The target is DNA-directed RNA polymerase subunit epsilon from Lactococcus lactis subsp. lactis.

Target sequence: MIFKVFYQKDNTRSPRRETTEALYLDLDVATKEEGVILARELLAKNTAYHVEFIDSLSDESVEYEKETGVFEITSF

Starting antibody Fv, numbered sequentially along each chain: VH: EVQLVQSGAEVKKPGESLKISCKGSGYIDSYVRFGWVRQMPGKGLEWMGLIFLGDSHAEYSPSFQGQVTISADKSITTAYLQWSSLKASDTAMYYCARVAIQSDTPFGSWGQGTLVTVSS VL: DIVMTQTPLSSPVTLGQPASISCRSSQSLDDDDVPTSLSWLQQRPGQPPRLLIYEVSNRASGVPDRFSGSGAGTDFTLKISRVEAEDVGVYYCMQSEYIPYTFGGGTKVEIK

The predicted pose of the binder on its target:
């Protein structure tokens, strides 16, 4: 499953639209709930980001993200 | 034009549980956040925490961590505030507020409030 | 936590006269990259809070132009150029720059 993670680099400030960034994870999980838990664990272990929320992407949504030229899977 | 409608007033005894709700209407996307604010009788406003509706991730003010549970049901665009065991000091007005994706303002729309009275 | 200090606690004003409310933060709310997240809320008697001003100086939709906000760093001001009867209520500043969000203690505006 592909997950889009919305986050802030600065974990002391409130989340804001202007500073919100996104990254993409490819996780081998059976459910969205399992993927969200795993994604938050990976980001907590490997980054100092403030993770806002995490959404799972359908195949159609992945194709849309690829067309915008910003889609790149993050690995840890 | 987004409206937030909260559940009705509650009169409870100490030790009882309670779950109050805040339902959003109008356009709501997966990036929306619902915040909860307490106003004790005759006092100012206090930030309790928020929930990201998209994945039900809740964040709490330190003063409220472990004191309440914030949850959501995305399918009906509803956020919840819950106590497992009410205290008399929980007597207050509770407001919800919404932040739209197109605005970085945390309190652009407000619910009407839910009065919670806890008395022995 | 950031402490927000409002003055005055009470502002009795003659109808049609100006009002000015001060809000001071315990540390700077400046942000070089984005607008400062400092808001002003109005709470009329018996009503929920209403957003008046966001990002220091931007009026929310439907807010009359007699309301204006200004400030930077630790010092912020809400002004009402001509107080009307409908402006009676409590006004709160609020910072949402840092977690947790914090409110000022409130300023009661009333007609004398």
């Amino acid at each position: 499953m592909i997950f889009k993670v919305f986050y802030q680099k600065d974990n002391t400030r409130s989340p804001r639209r202007e500073t919100t960034e996104a990254l993409y994870l490819d996780l081998d999980v059976a459910t969205k709930e399992e993927g969200v838990i795993l994604a938050r664990e990976l980001l907590a272990k490997n980054t100092a980001y403030h993770v806002e929320f995490i959404d799972s992407l359908s195949d159609e949504s992945v194709e849309y993200e690829k067309e915008t030229g910003v889609f790149e899977i993050t690995s840890f | 034009e987004v409206q937030l409608v909260q559940s009705g007033a509650e009169v409870k005894k100490p030790g009882e549980s309670l779950k109050i709700s805040c339902k959003g209407s109008g356009y709501i996307d997966s990036y929306v956040r619902f915040g909860w604010v307490r106003q004790m009788p005759g006092k100012g406003l206090e930030w309790m925490g928020l929930i990201f509706l998209g994945d039900s991730h809740a964040e709490y003010s330190p003063s409220f961590q472990g004191q309440v549970t914030i949850s959501a049901d995305k399918s009906i665009t509803t956020a919840y505030l819950q106590w497992s065991s009410l205290k008399a000091s929980d007597t207050a007005m509770y407001y919800c507020a919404r932040v739209a994706i197109q605005s970085d303002t945390p309190f652009g729309s407000w619910g009407q409030g839910t009065l919670v009275t806890v008395s022995s | 936590d950031i402490v927000m200090t409002q003055t005055p606690l009470s502002s009795p004003v003659t109808l049609g006269q100006p009002a000015s409310i001060s809000c001071r933060s315990s540390q700077s709310l400046d942000d070089d990259d984005v607008p400062t997240s400092l808001s002003w809320l109005q709470q009329r008697p018996g009503q929920p809070p209403r957003l008046l001003i966001y990002e220091v100086s931007n009026r929310a939709s439907g807010v009359p132009d007699r309301f204006s906000g200004s400030g930077a760093g630790t010092d912020f001001t809400l002004k009402i150029s001509r107080v009307e009867a409908e402006d009676v209520g409590v006004y709160y500043c609020m910072q949402s720059e840092y977690i947790p969000y914090t409110f000022g203690g409130g300023t009661k505006v009333e007609i004398k």

All structures and binding changes here are computed predictions, not laboratory measurements.

After heavy-chain Y31R and light-chain V34L, is the antibody predicted to bind more or less avidly?

Result: Apparently neither, so the starting design remains the incumbent. Heavy-chain Y31 rests against target F6 and F53, whereas arginine finds no steady partner. Light-chain L34 touches target R16 and E18, as valine does. Opposing effects could be hidden in this tie.

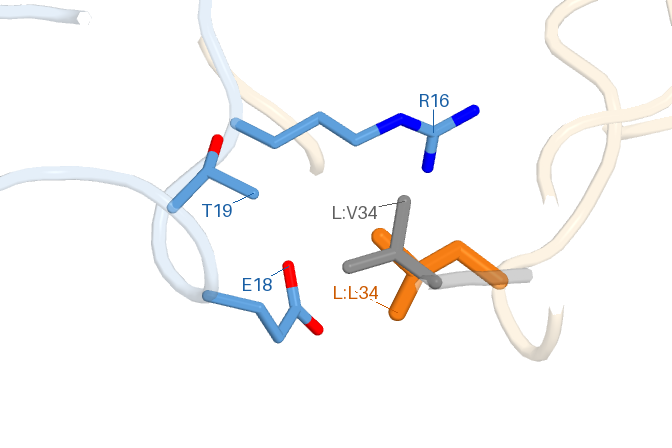
Light-chain V34L beside target R16, E18 and T19, with the old side chain gray, the new one orange and the target blue. Each close-up shows one of several predicted models, with close polar atoms joined by dashes; the discussion ignores those that don't recur across predictions.

Is the heavy-chain H57E design predicted to bind worse than the incumbent?

Result: Yes, far worse, and it is dropped. Histidine lies against target R40 and hydrogen-bonds to it. Glutamate might seem a natural partner for arginine, but this design yields no reliable bound structure, so its contacts cannot explain the loss.

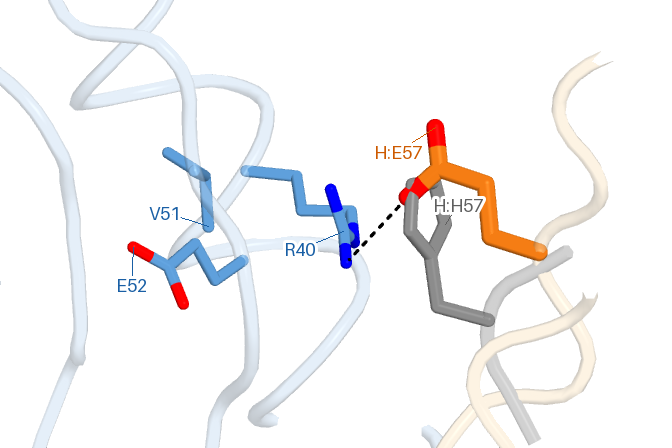
Heavy-chain H57E near target R40, V51 and E52.

Does heavy-chain F52Y with light-chain I99M leave the target more firmly bound in the prediction?

Result: Yes, more firmly, and this design becomes the incumbent. Tyrosine keeps phenylalanine's contact with target E52, adds a hydrogen bond to it and reaches target F53. Methionine trades isoleucine's contacts with target R13 and S14 for target H50. A hydroxyl plausibly suits the acidic E52, but either swap could be responsible.

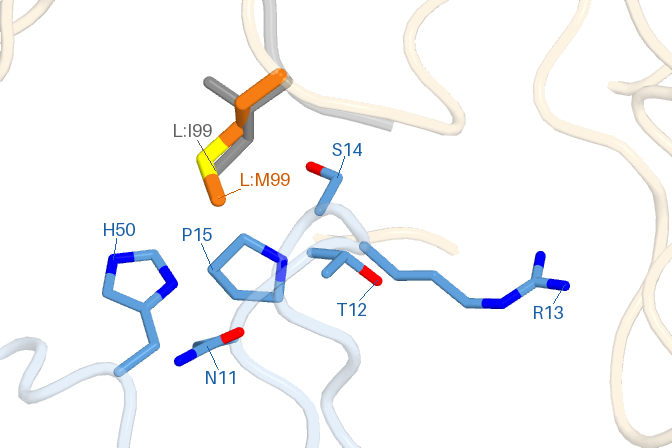
Light-chain I99M with target R13, S14, P15 and H50.

With heavy-chain H57Y and light-chain V34Y, does predicted binding strengthen or weaken?

Result: It looks unchanged, and the incumbent stays. Heavy-chain Y57 still leans on target R40 but lacks histidine's hydrogen bond, while light-chain Y34 adds target T19 to its neighbors. The bond from heavy-chain Y52 to target E52 also disappears, so gains and losses may cancel.

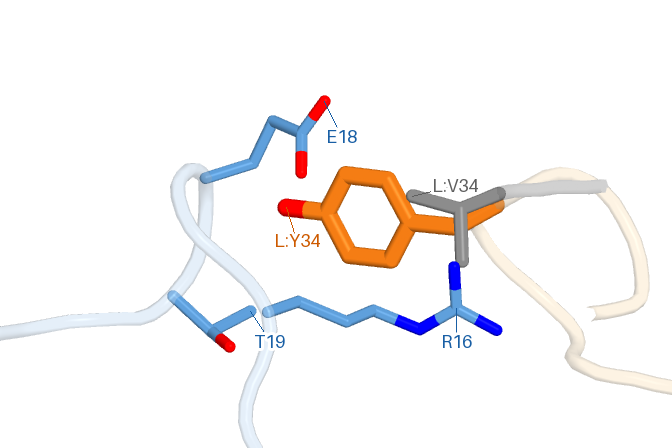
Light-chain V34Y beside target R16, E18 and T19.

Is heavy-chain H57A/Q102S with light-chain V34R expected to bind worse than the incumbent?

Result: Yes, worse, so none is kept. Serine gains a hydrogen bond to target R17, but alanine loses the one to target R40, and light-chain R34 gives up target E18 while staying against target R16. Adjacent positive charges may be costly, though the swaps are not tested separately.

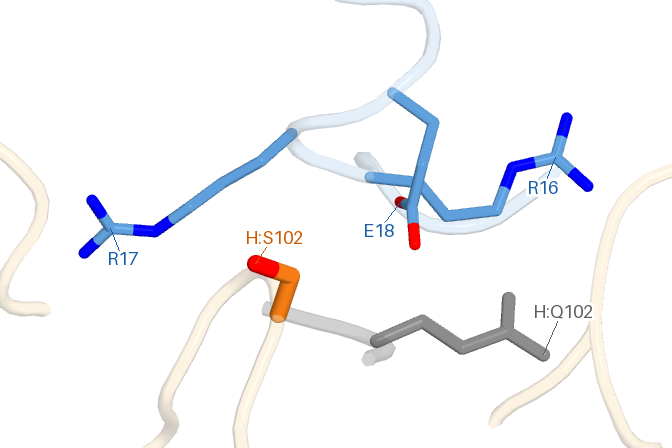
Heavy-chain Q102S near target R16, R17 and E18.

Does light-chain V34L alone give a firmer predicted hold on the target?

Result: Yes, firmer, and the swap joins the incumbent. Leucine touches the same target residues as valine, R16 and E18, and its longer side chain may fit their hydrocarbon portions better. Heavy-chain Y31R may have masked this benefit earlier, although the rest of the antibody has also changed.

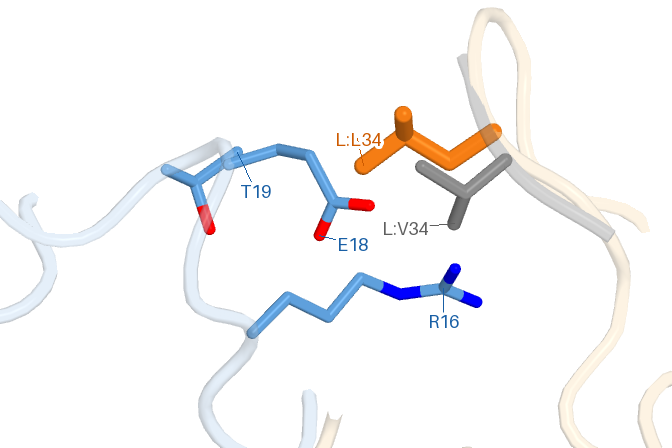
Light-chain V34L with target R16, E18 and T19.

After heavy-chain S30G/Y31R and light-chain Y98F, is modelled binding more or less avid?

Result: Neither, it seems, and the incumbent stands. Glycine nearly loses serine's contact with target F53. Arginine this time retains tyrosine's contacts with target F6 and F53, though not R17. Phenylalanine stays against target R13 without the hydrogen bond, suggesting that this bond is dispensable here.

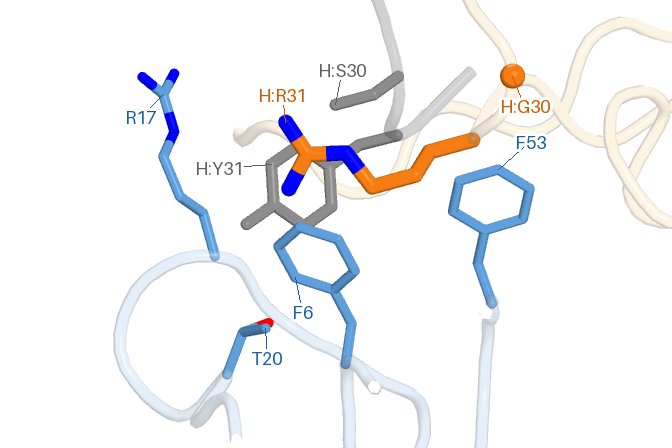
Heavy-chain S30G/Y31R near target F6, R17, T20 and F53.

Is light-chain D30E/T36Q a poorer predicted binder than the incumbent?

Result: No, they are comparable, and neither swap is adopted. Light-chain residue 30 bonds to target R13 through its backbone, which glutamate preserves. Threonine only grazes target R16, so little seems lost when glutamine makes no lasting contact.

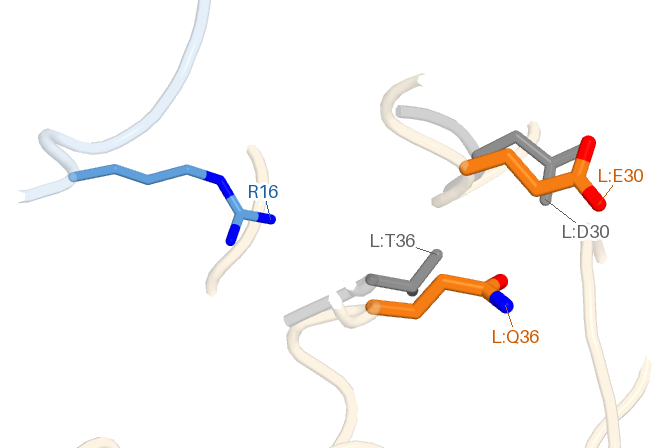
Light-chain D30E/T36Q with target R16.

Is light-chain S37A/Y101W expected to hold the target more firmly than the incumbent does?

Result: No, about as firmly, so the incumbent remains. Alanine loses serine's hydrogen bond to target R16. Tryptophan, like tyrosine an aromatic hydrogen-bond donor, keeps both the packing and the bond with target S14, which may explain why it is tolerated.

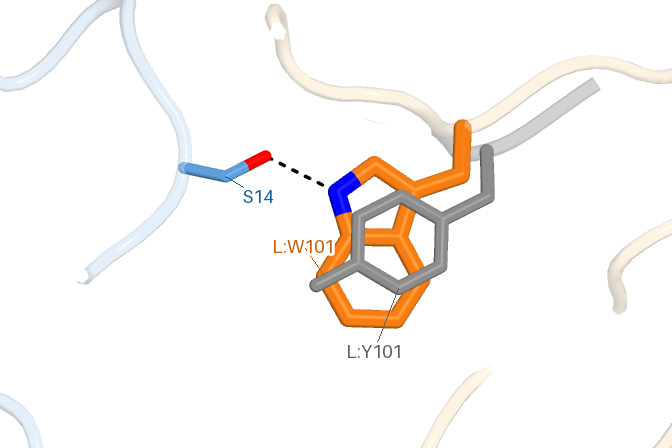
Light-chain Y101W beside target S14.

Does light-chain D30Y/D31Y/Y98Q raise or lower predicted affinity?

Result: Apparently neither, and nothing is carried forward. Light-chain Y31 replaces aspartate's salt bridges to target R13 and R16 with packing against both and a hydrogen bond to target D10. The other two swaps lose hydrogen bonds to target R13. The new contacts may offset these losses.

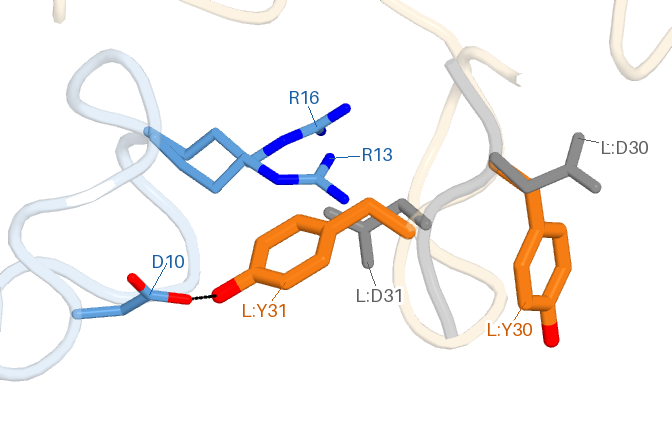
Light-chain D30Y/D31Y near target D10, R13 and R16.

Is heavy-chain Q102E with light-chain L34V computed to bind worse than the incumbent?

Result: Yes, worse, and both are discarded. Glutamate stays against target R17 and adds a backbone hydrogen bond, while valine keeps target R16 but loses E18. This agrees with leucine's earlier advantage, though glutamate may contribute to the decline.

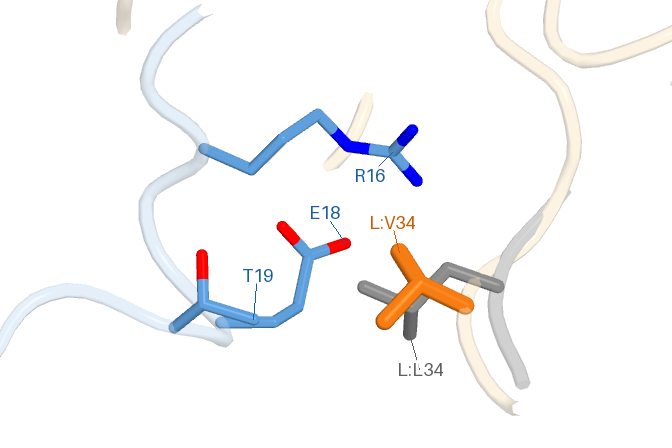
Light-chain L34V beside target R16, E18 and T19.

Does heavy-chain A100M tighten the predicted grip on the target?

Result: No, it is about the same, and alanine stays. Neither side chain makes steady contact with the target. Elsewhere, heavy-chain Q102 gains a hydrogen bond to target R17 as heavy-chain Y52 loses its bond to target E52, perhaps an even exchange.

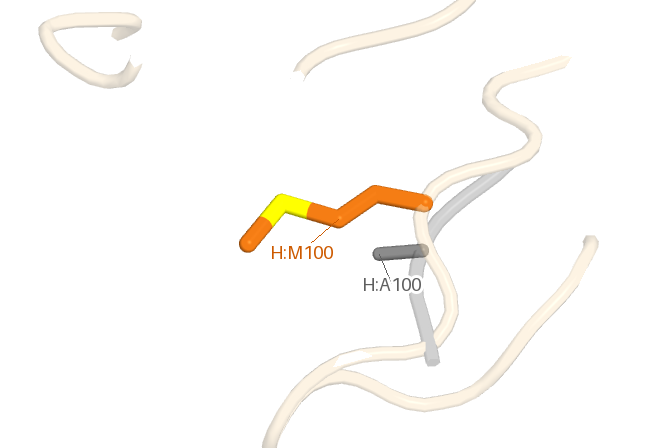
Heavy-chain A100M, with no target residue close enough to draw.

After heavy-chain T105N/P106A, is the antibody expected to bind more or less avidly?

Result: Slightly more avidly, it seems, making this the incumbent. Both positions lie in the heavy chain's third binding loop and have no steady target contact before or after. Removing proline might let the loop settle differently, but the contacts do not explain the gain.

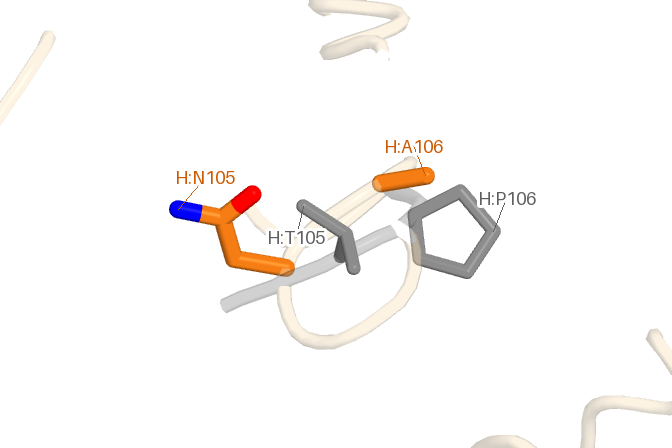
Heavy-chain T105N/P106A, with no target residue near enough to show.

Is heavy-chain R33I/G54L/Q102T predicted to bind worse than the incumbent?

Result: No, it is better, and all three swaps are kept. Leucine reaches target F53 and D55, where glycine offers no steady contact. Isoleucine gives up arginine's faint touch on target P15, and threonine preserves the contact with target R17. Added packing and less positive charge near an arginine-rich loop are plausible reasons, but neither is isolated.

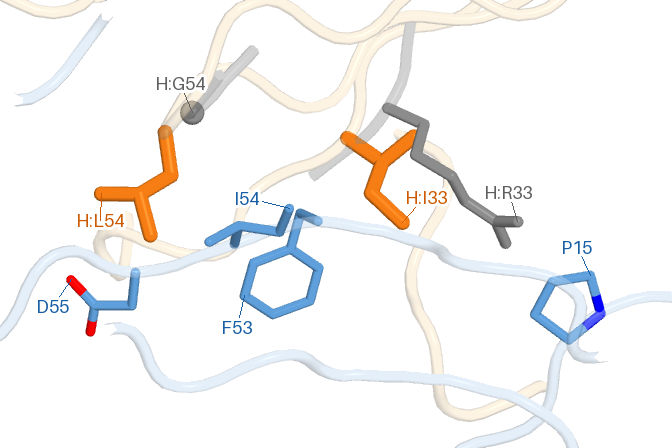
Heavy-chain R33I/G54L near target P15, F53, I54 and D55.

Does heavy-chain I101E/T102E with light-chain Y98F leave the target more firmly bound in the prediction?

Result: No, just as firmly, so the incumbent holds. Despite their complementary charge, both glutamates largely lose contact with target R17, and phenylalanine drops the hydrogen bonds to target R13 and S14. Heavy-chain D104 picks up contacts with target R16 and R17, possibly compensating.

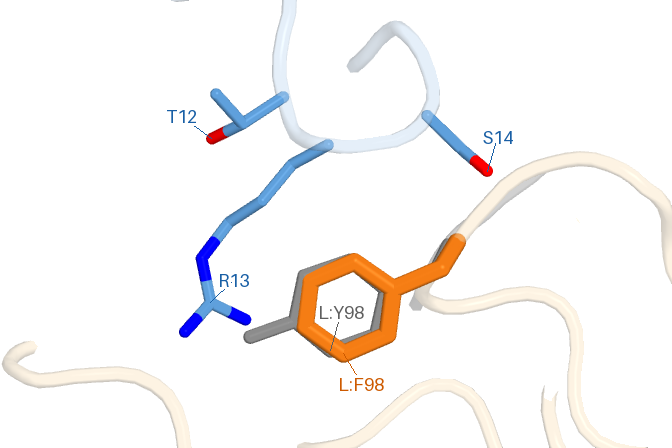
Light-chain Y98F beside target T12, R13 and S14.

With light-chain D30H, is computed binding stronger or weaker?

Result: It looks unchanged, and aspartate is retained. Histidine makes the same backbone hydrogen bond to target R13. Together with the glutamate and tyrosine designs, this suggests that the side chain here matters little.

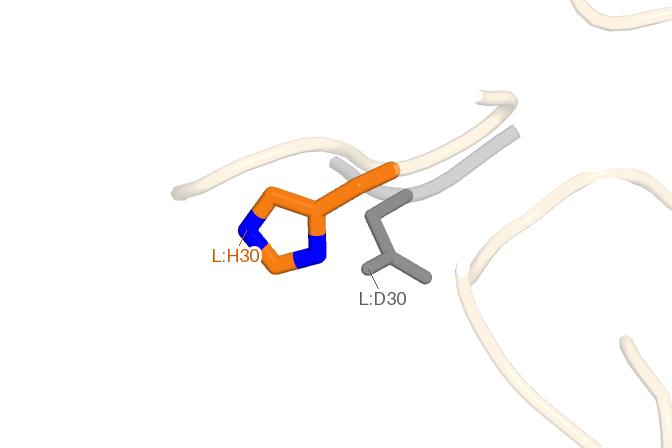
Light-chain D30H, with no target residue close enough to draw.

Is light-chain S37D/S96N expected to bind worse than the incumbent?

Result: Yes, far worse, and the incumbent stays. Aspartate turns serine's hydrogen bond with target R16 into a salt bridge, and asparagine keeps the backbone bond to target S14. However, light-chain D30 and Y98 lose their bonds to target R13, as does heavy-chain Y52 to target E52. The larger side chains may disturb the wider fit, though neither can be blamed alone.

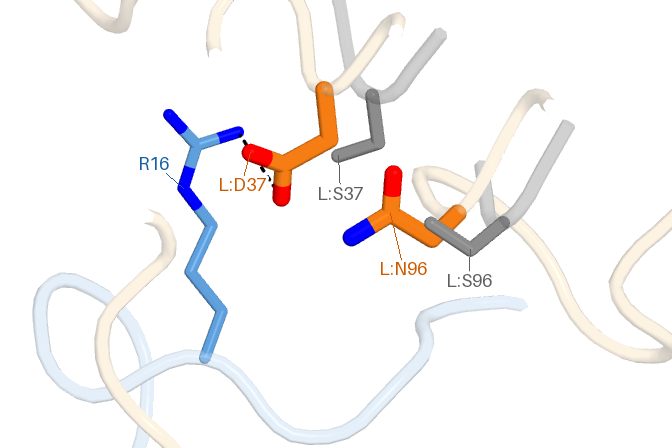
Light-chain S37D/S96N with target R16.

The best design overall carries heavy-chain R33I/F52Y/G54L/Q102T/T105N/P106A and light-chain V34L/I99M, and is predicted to bind far better than the starting antibody.

Final sequence: VH: EVQLVQSGAEVKKPGESLKISCKGSGYIDSYVIFGWVRQMPGKGLEWMGLIYLLDSHAEYSPSFQGQVTISADKSITTAYLQWSSLKASDTAMYYCARVAITSDNAFGSWGQGTLVTVSS VL: DIVMTQTPLSSPVTLGQPASISCRSSQSLDDDDLPTSLSWLQQRPGQPPRLLIYEVSNRASGVPDRFSGSGAGTDFTLKISRVEAEDVGVYYCMQSEYMPYTFGGGTKVEIK

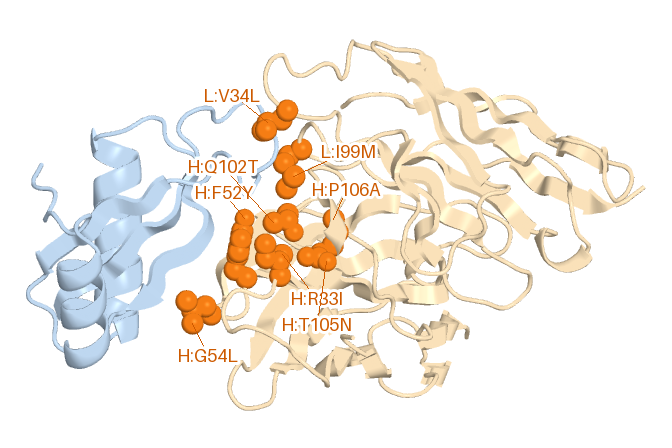
The final complex, with the target pale blue, the antibody pale orange and side chains that differ from the start as orange spheres.

The predictions favor a binder that engages two patches. At the target strands bearing F6 and E52 to D55, they favor aromatic and hydrophobic side chains, some able to hydrogen-bond: heavy-chain Y31, Y52 and L54. Alongside, heavy-chain D55 and H57 hold target R40, and heavy-chain E59 bonds to target H50.

At the target loop from R13 to R17, they favor a mixture of acids, backbone hydrogen bonds and nonpolar packing. Light-chain D31 and E97 supply salt bridges, although D31 appears replaceable. Light-chain S96, Y98 and M99 meet target S14, while heavy-chain I101 and T102 lie against target R17. Leucine at light-chain 34, against target R16 and E18, is the one gain traced to a single swap.

The predictions argue against glutamate at heavy-chain 57 and against light-chain S37D/S96N together, and less clearly against arginine at light-chain 34. Although the target presents several arginines, no design that adds an acid improves predicted binding, so fit appears to matter more than extra negative charge.